# An antibody Fv against MtrA

The target was MtrA, a DNA-binding response regulator from Nitrososphaerota, and the sequence used may be one domain of it. The site spanned several helices, a short strand and the adjoining loops, mixing hydrophobic and polar side chains.

Target sequence: MTIRKILIIDDESDIAFVFKIILEEKGFVANVYNDPFIALSGYKPCYYALVMIDLRLPGMTGFELYNQLRKIDNITKICFLTSSEQFHKQYRSNEFQDFDPNLFIQKPVEITVLIDKITKIIEM

Starting Fv: VH: QVQLQQSGPELVRPGVSVKISCKGSGYNFTDTALHWVKQSHAESLEWIGVIITDSGFTNYNQKFKDKATMTVDISSSTAYLELARLTSEDSAIYYCARNNGDGSALVYWGQGTLVTVSS VL: DIVMTQTPKFLLVSAGDKVTITCKASQSINEDLTWYQQKPGQSPKLLIYYASNRNTGVPDRFTGSGYGTDFTFTISTVQAEDLAVYFCQQASTLPMTFGGGTKVEIK

All structures and binding effects described here come from prediction, and none was measured. Numbering is sequential along each chain. Each mutant was made from the working design, the best so far, and compared with it.

## CDR-L3, CDR-H2 and CDR-L1

The first mutant changed light-chain Ser92 to Lys, replacing a CDR-L3 residue that hydrogen-bonded to the target's Asn34. Predicted affinity was lower, and no reliable binding pose emerged. A long, charged side chain may have been hard to accommodate there.

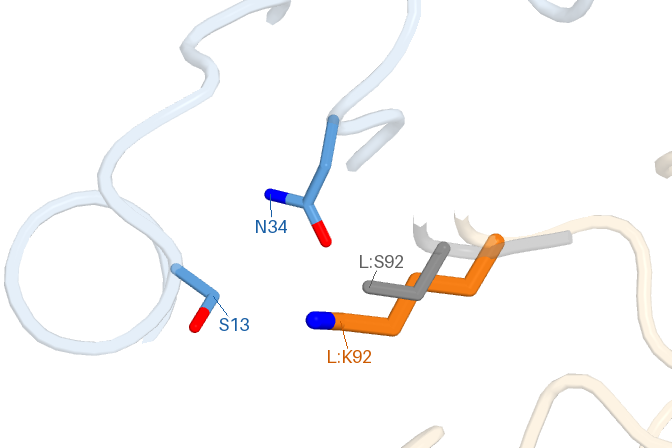
Light-chain Ser92 to Lys near target Ser13 and Asn34, with the old side chain gray, the new one orange and the target's residues blue. These views use one predicted model apiece and draw its polar contacts as dashes; only those that persist from model to model count as bonds in the text.

Heavy-chain Ser55 to Ile removed a CDR-H2 hydroxyl that hydrogen-bonded to the target's Gln68. Predicted affinity fell sharply, and the model could not place the Fv with confidence. Isoleucine cannot make that side-chain bond, which probably contributed.

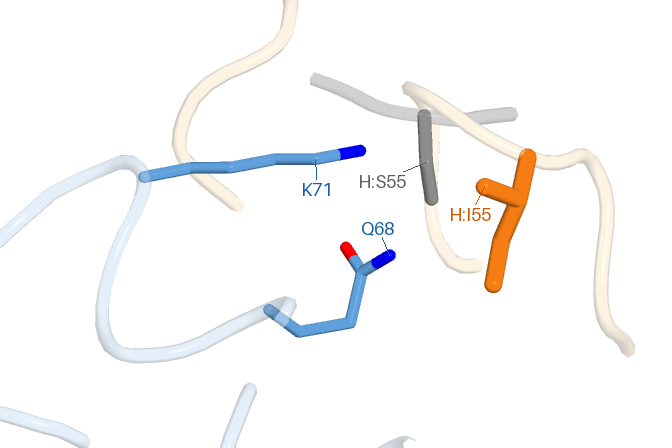
Heavy-chain Ser55 to Ile beside target Gln68 and Lys71.

Light-chain Asp32 to Tyr altered a CDR-L1 residue with no consistent target contact. This mutant had much lower predicted affinity and an uncertain pose. No direct contact explains the loss, though the ring may have crowded neighbouring loops.

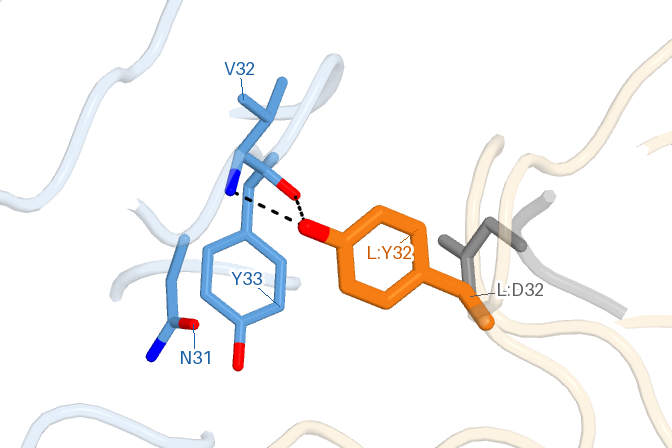
Light-chain Asp32 to Tyr with target Asn31, Val32 and Tyr33.

## CDR-H1 and CDR-H3

Heavy-chain Thr32, in CDR-H1, also lacked a lasting target contact and was changed to Phe. Predicted affinity was far lower, with no dependable pose. The contacts offer no explanation, but the added bulk could have distorted the loop.

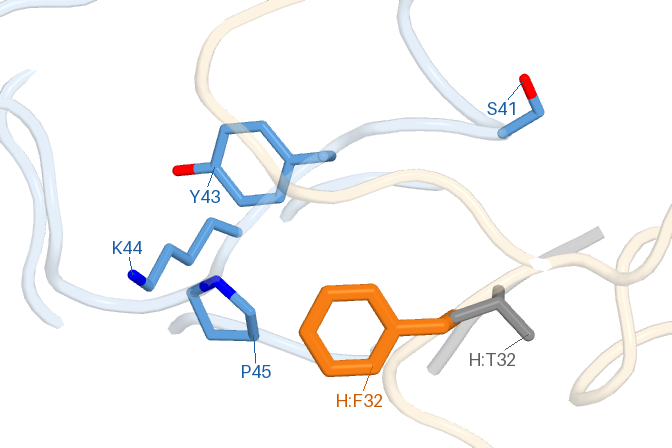
Heavy-chain Thr32 to Phe near target Ser41, Tyr43, Lys44 and Pro45.

Heavy-chain Asn99 to Glu changed a CDR-H3 residue resting against the target's Ser41 and Gly42. A large drop in predicted affinity followed, and the binding mode was unresolved. The replacement probably pushed a negative charge toward backbone carbonyls, which would repel it.

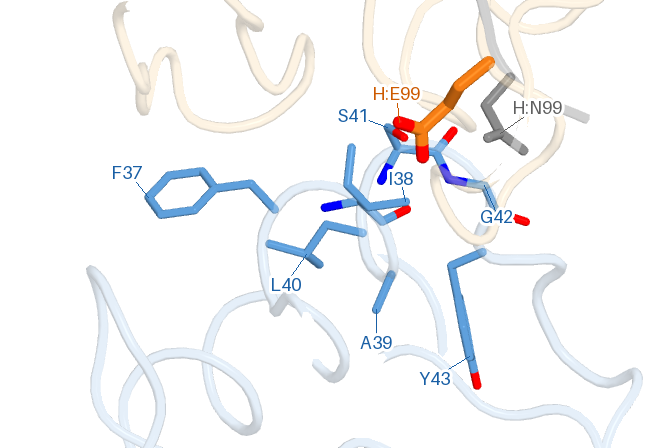
Heavy-chain Asn99 to Glu, laid onto the earlier design's pose, with target residues Phe37 through Tyr43.

Heavy-chain Gly103 to Asp added a side chain where the CDR-H3 backbone hydrogen-bonded to the target's Tyr33. Predicted affinity was much lower, and no convincing complex formed. That close approach may depend on glycine's small size or its freedom to adopt unusual backbone angles.

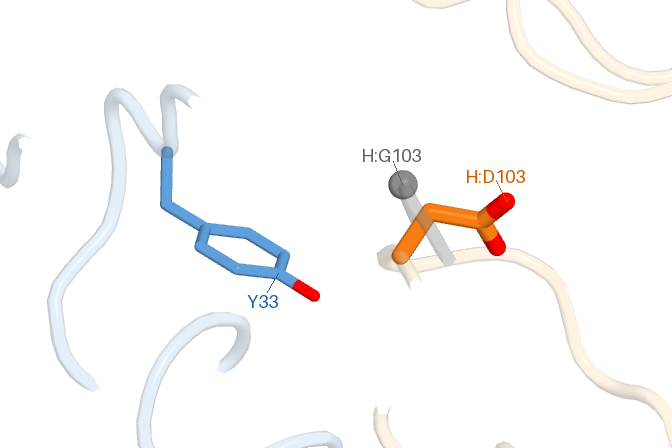
Heavy-chain Gly103 to Asp, laid onto the earlier design's pose, beside target Tyr33.

## Along the target's Phe37 to Gly42 helix

One mutant combined heavy-chain Ser55 to Ile with light-chain Leu94 to Val. The serine had bonded to the target's Gln68, while the leucine lay against its Asp35 and Ile38. The pair gave far lower predicted affinity and no trustworthy pose. Because the isoleucine alone had done the same, this revealed little about the valine.

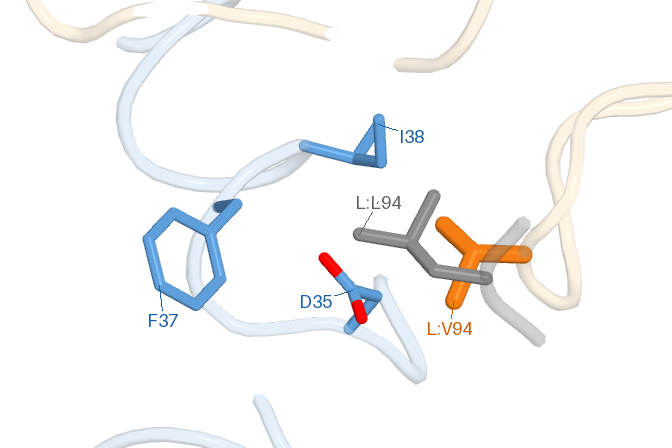
Light-chain Leu94 to Val with target Asp35, Phe37 and Ile38.

Heavy-chain Ala33 to Gly removed a CDR-H1 methyl group that touched the target's Ser41. Predicted affinity was much higher, and this became the working design. The glycine formed a backbone-to-backbone hydrogen bond with Ser41. Heavy-chain Ile52 also reached that serine, and heavy-chain Asn99 gained hydrogen bonds to the backbone of target Ile38 and Gly42. The methyl had probably held the helix slightly too far away for these bonds to form.

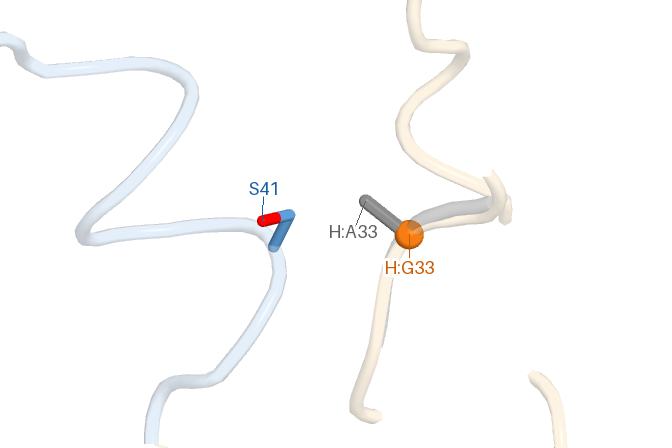
Heavy-chain Ala33 to Gly beside target Ser41.

Heavy-chain Phe57 to Leu was paired with light-chain Thr93 to Arg. In the working design, the phenylalanine lay against the target's Gln68, and the threonine had no regular partner. Predicted affinity rose, and both replacements were carried forward. The leucine contacted target Phe37 as well as Gln68, the arginine grazed target Asp11, and light-chain Ala91 lost contact with target Ile38. A better hydrophobic fit or attraction to the aspartate could have helped, but neither replacement was tested alone.

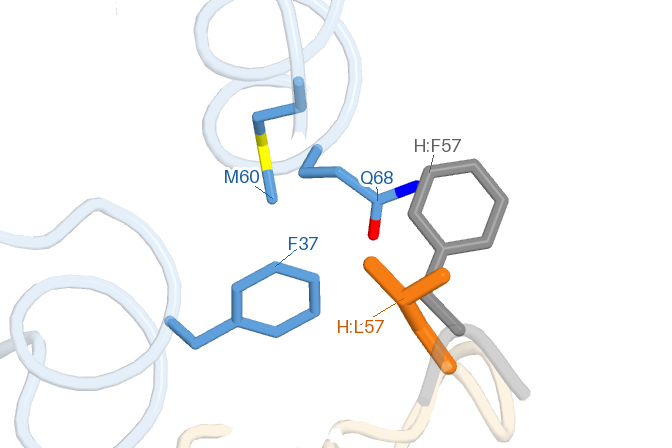
Heavy-chain Phe57 to Leu with target Phe37, Met60 and Gln68.

Light-chain Ser92 to Thr added a methyl to the residue bonded to the target's Asn34. Predicted affinity was essentially unchanged, so serine stayed. The threonine touched Asn34 without the hydrogen bond, while light-chain Asn30 gained one to the backbone of target Ser13. Together with the lysine result, this suggested that a small, neutral side chain mattered more than that particular bond.

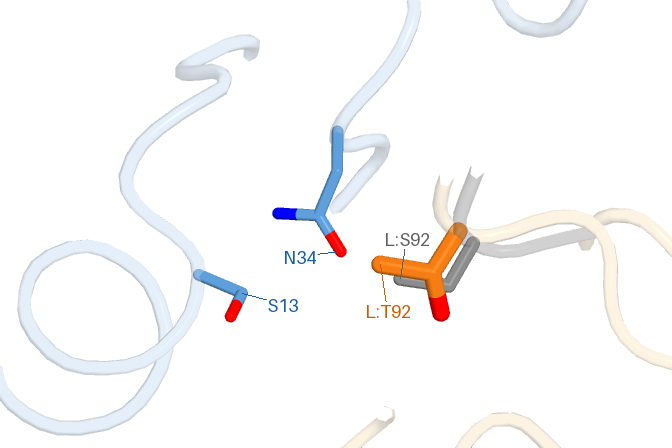
Light-chain Ser92 to Thr near target Ser13 and Asn34.

Light-chain Leu94 to Phe enlarged the side chain sitting on the target's Asp35 and Ile38. The result was far lower predicted affinity. The ring touched both residues and also target Phe37, but heavy-chain Asn99 lost its bond to the Ile38 backbone. The extra bulk may have wedged the helix away from the heavy chain.

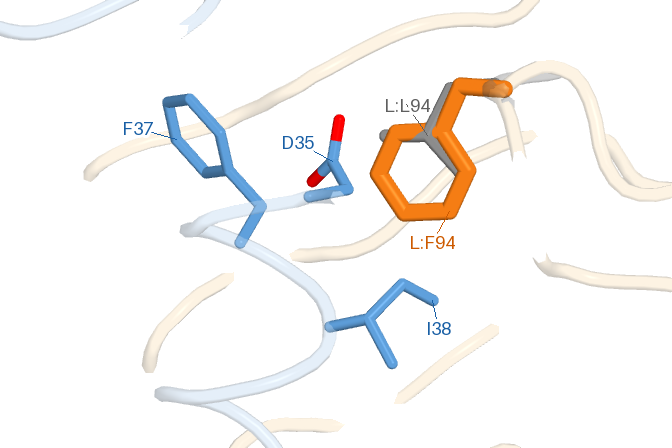
Light-chain Leu94 to Phe with target Asp35, Phe37 and Ile38.

Heavy-chain Asn59 to Leu put a hydrocarbon in place of a CDR-H2 amide lying against the target's Phe37. Predicted affinity went down. The leucine still touched Phe37, so the contacts do not account for the decline. A flat, polar amide may suit the edge of this patch better.

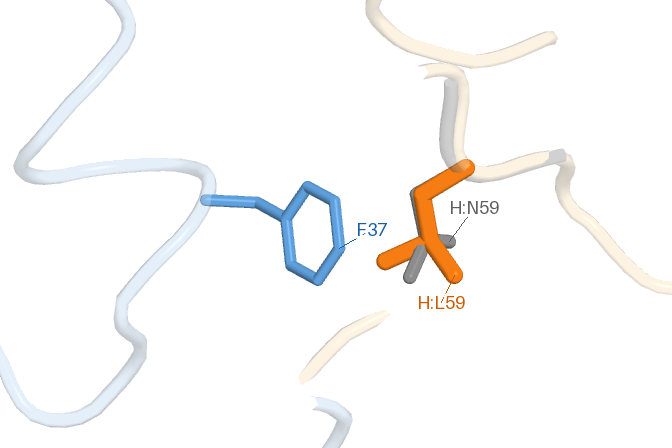
Heavy-chain Asn59 to Leu beside target Phe37.

## The target's first helix, strand and outer edge

Light-chain Glu31 to Asp shortened a CDR-L1 side chain that rested on the target's Phe17. Predicted affinity stayed about level, and glutamate was retained. The aspartate kept that contact and formed a salt bridge with target Lys20, while light-chain Asn30 gained contacts with target Ser13 and Phe17. Exposed salt bridges often add little, because water competes for both charges.

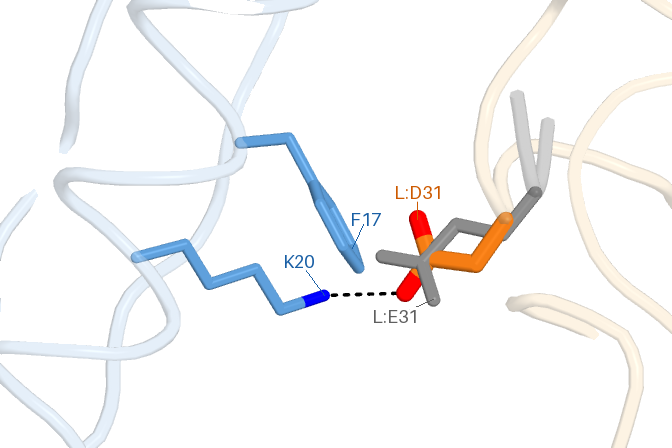
Light-chain Glu31 to Asp with target Phe17 and Lys20.

Heavy-chain Ser104 to Gly trimmed a CDR-H3 residue that only brushed the target's Tyr33 and Ile38. With higher predicted affinity, this mutant became the working design. The glycine made the same faint contacts, and heavy-chain Asp102 lost its salt bridge with target Lys44. The contacts leave the gain unexplained, although a more flexible loop may have settled with less strain.

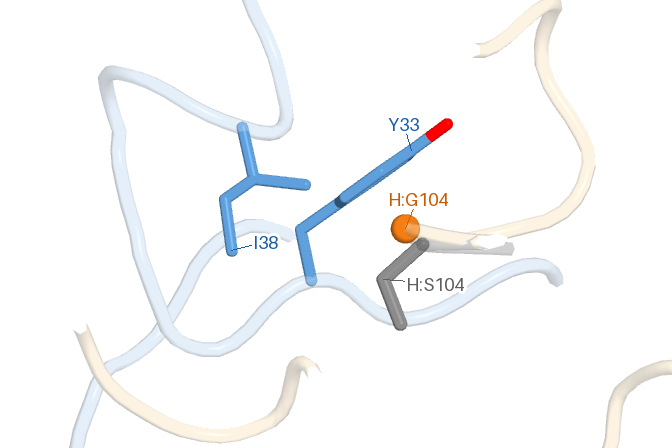
Heavy-chain Ser104 to Gly near target Tyr33 and Ile38.

Light-chain Leu94 to Val was then tested alone, with the leucine now touching target Asp35, Phe37 and Ile38. Predicted affinity hardly moved, and leucine was kept. The valine gave up only the Phe37 contact. This position seemed to accept a smaller aliphatic side chain much more readily than an aromatic one.

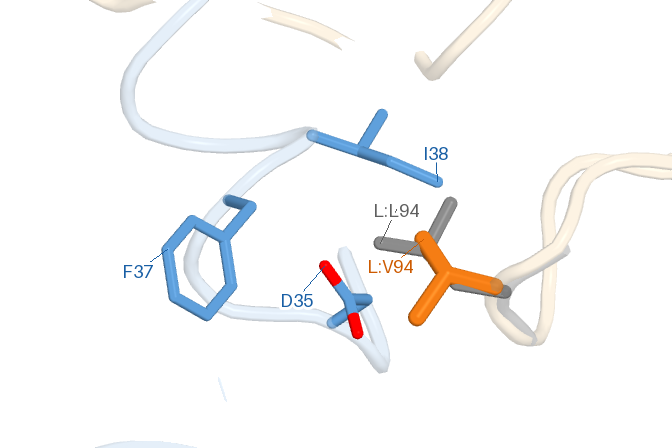
Light-chain Leu94 to Val with target Asp35, Phe37 and Ile38.

Heavy-chain Ser55 to Ile was repeated in this working design, where the serine still hydrogen-bonded to the target's Gln68. Predicted affinity was lower. This time a pose was retained, with the isoleucine against Gln68 but unable to bond to it. The improved interface probably cushioned the loss, yet serine was favored in both backgrounds.

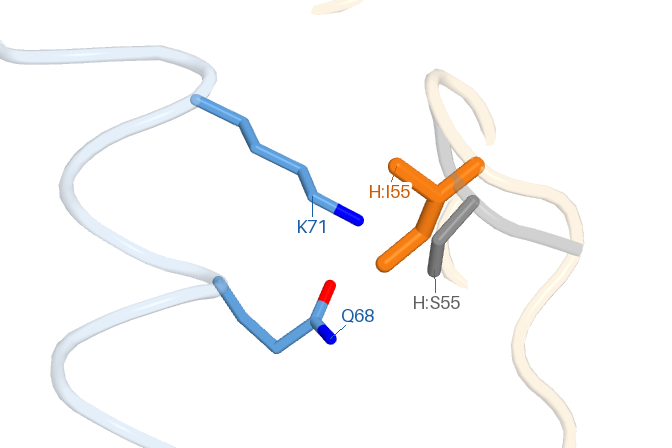
Heavy-chain Ser55 to Ile beside target Gln68 and Lys71.

## The whole interface

The best design carried heavy-chain Ala33 to Gly, Phe57 to Leu and Ser104 to Gly, plus light-chain Thr93 to Arg. Its predicted affinity was far higher than that of the starting Fv, and its interface was modelled with confidence.

Final Fv: VH: QVQLQQSGPELVRPGVSVKISCKGSGYNFTDTGLHWVKQSHAESLEWIGVIITDSGLTNYNQKFKDKATMTVDISSSTAYLELARLTSEDSAIYYCARNNGDGGALVYWGQGTLVTVSS VL: DIVMTQTPKFLLVSAGDKVTITCKASQSINEDLTWYQQKPGQSPKLLIYYASNRNTGVPDRFTGSGYGTDFTFTISTVQAEDLAVYFCQQASRLPMTFGGGTKVEIK

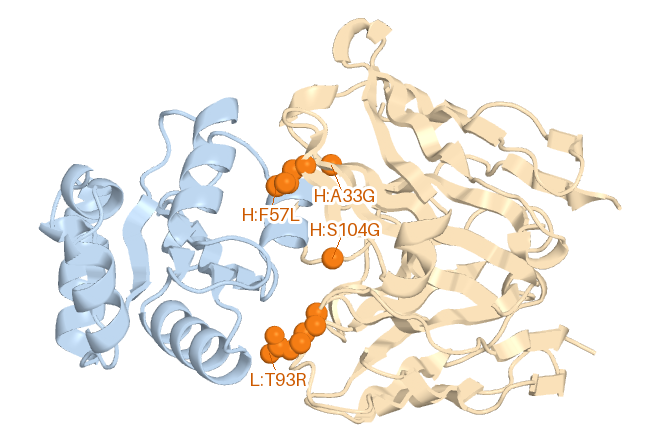
The final complex, with the target pale blue, the Fv pale orange and side chains that differ from the start as orange spheres.

The predictions favored a close approach to the target's Ser41 and the surrounding backbone. Heavy-chain Gly33, His35 and Asn99 all hydrogen-bonded to that serine, so this centre appears to need minimal bulk and uncharged polar groups. Near target Tyr33, glycine was favored at heavy-chain positions 103 and 104.

Target Phe37 and Ile38 suited moderate aliphatic side chains: Leu or Val at light-chain 94, and Leu at heavy-chain 57, though the latter was assessed only alongside light-chain Arg93. Around them, the predictions favored small polar residues: heavy-chain Ser55 facing target Gln68, heavy-chain Asn59 beside target Phe37, and Ser or Thr at light-chain 92 facing target Asn34. Either acidic residue served at light-chain 31, which reached target Lys20 in the final model.

The predictions argued against aromatic rings at position 32 of either chain or at light-chain 94, acids at heavy-chain 99 or 103, lysine at light-chain 92, and hydrophobic replacements at heavy-chain 55 or 59. Making room for backbone hydrogen bonds appeared more useful than adding bulk or salt bridges.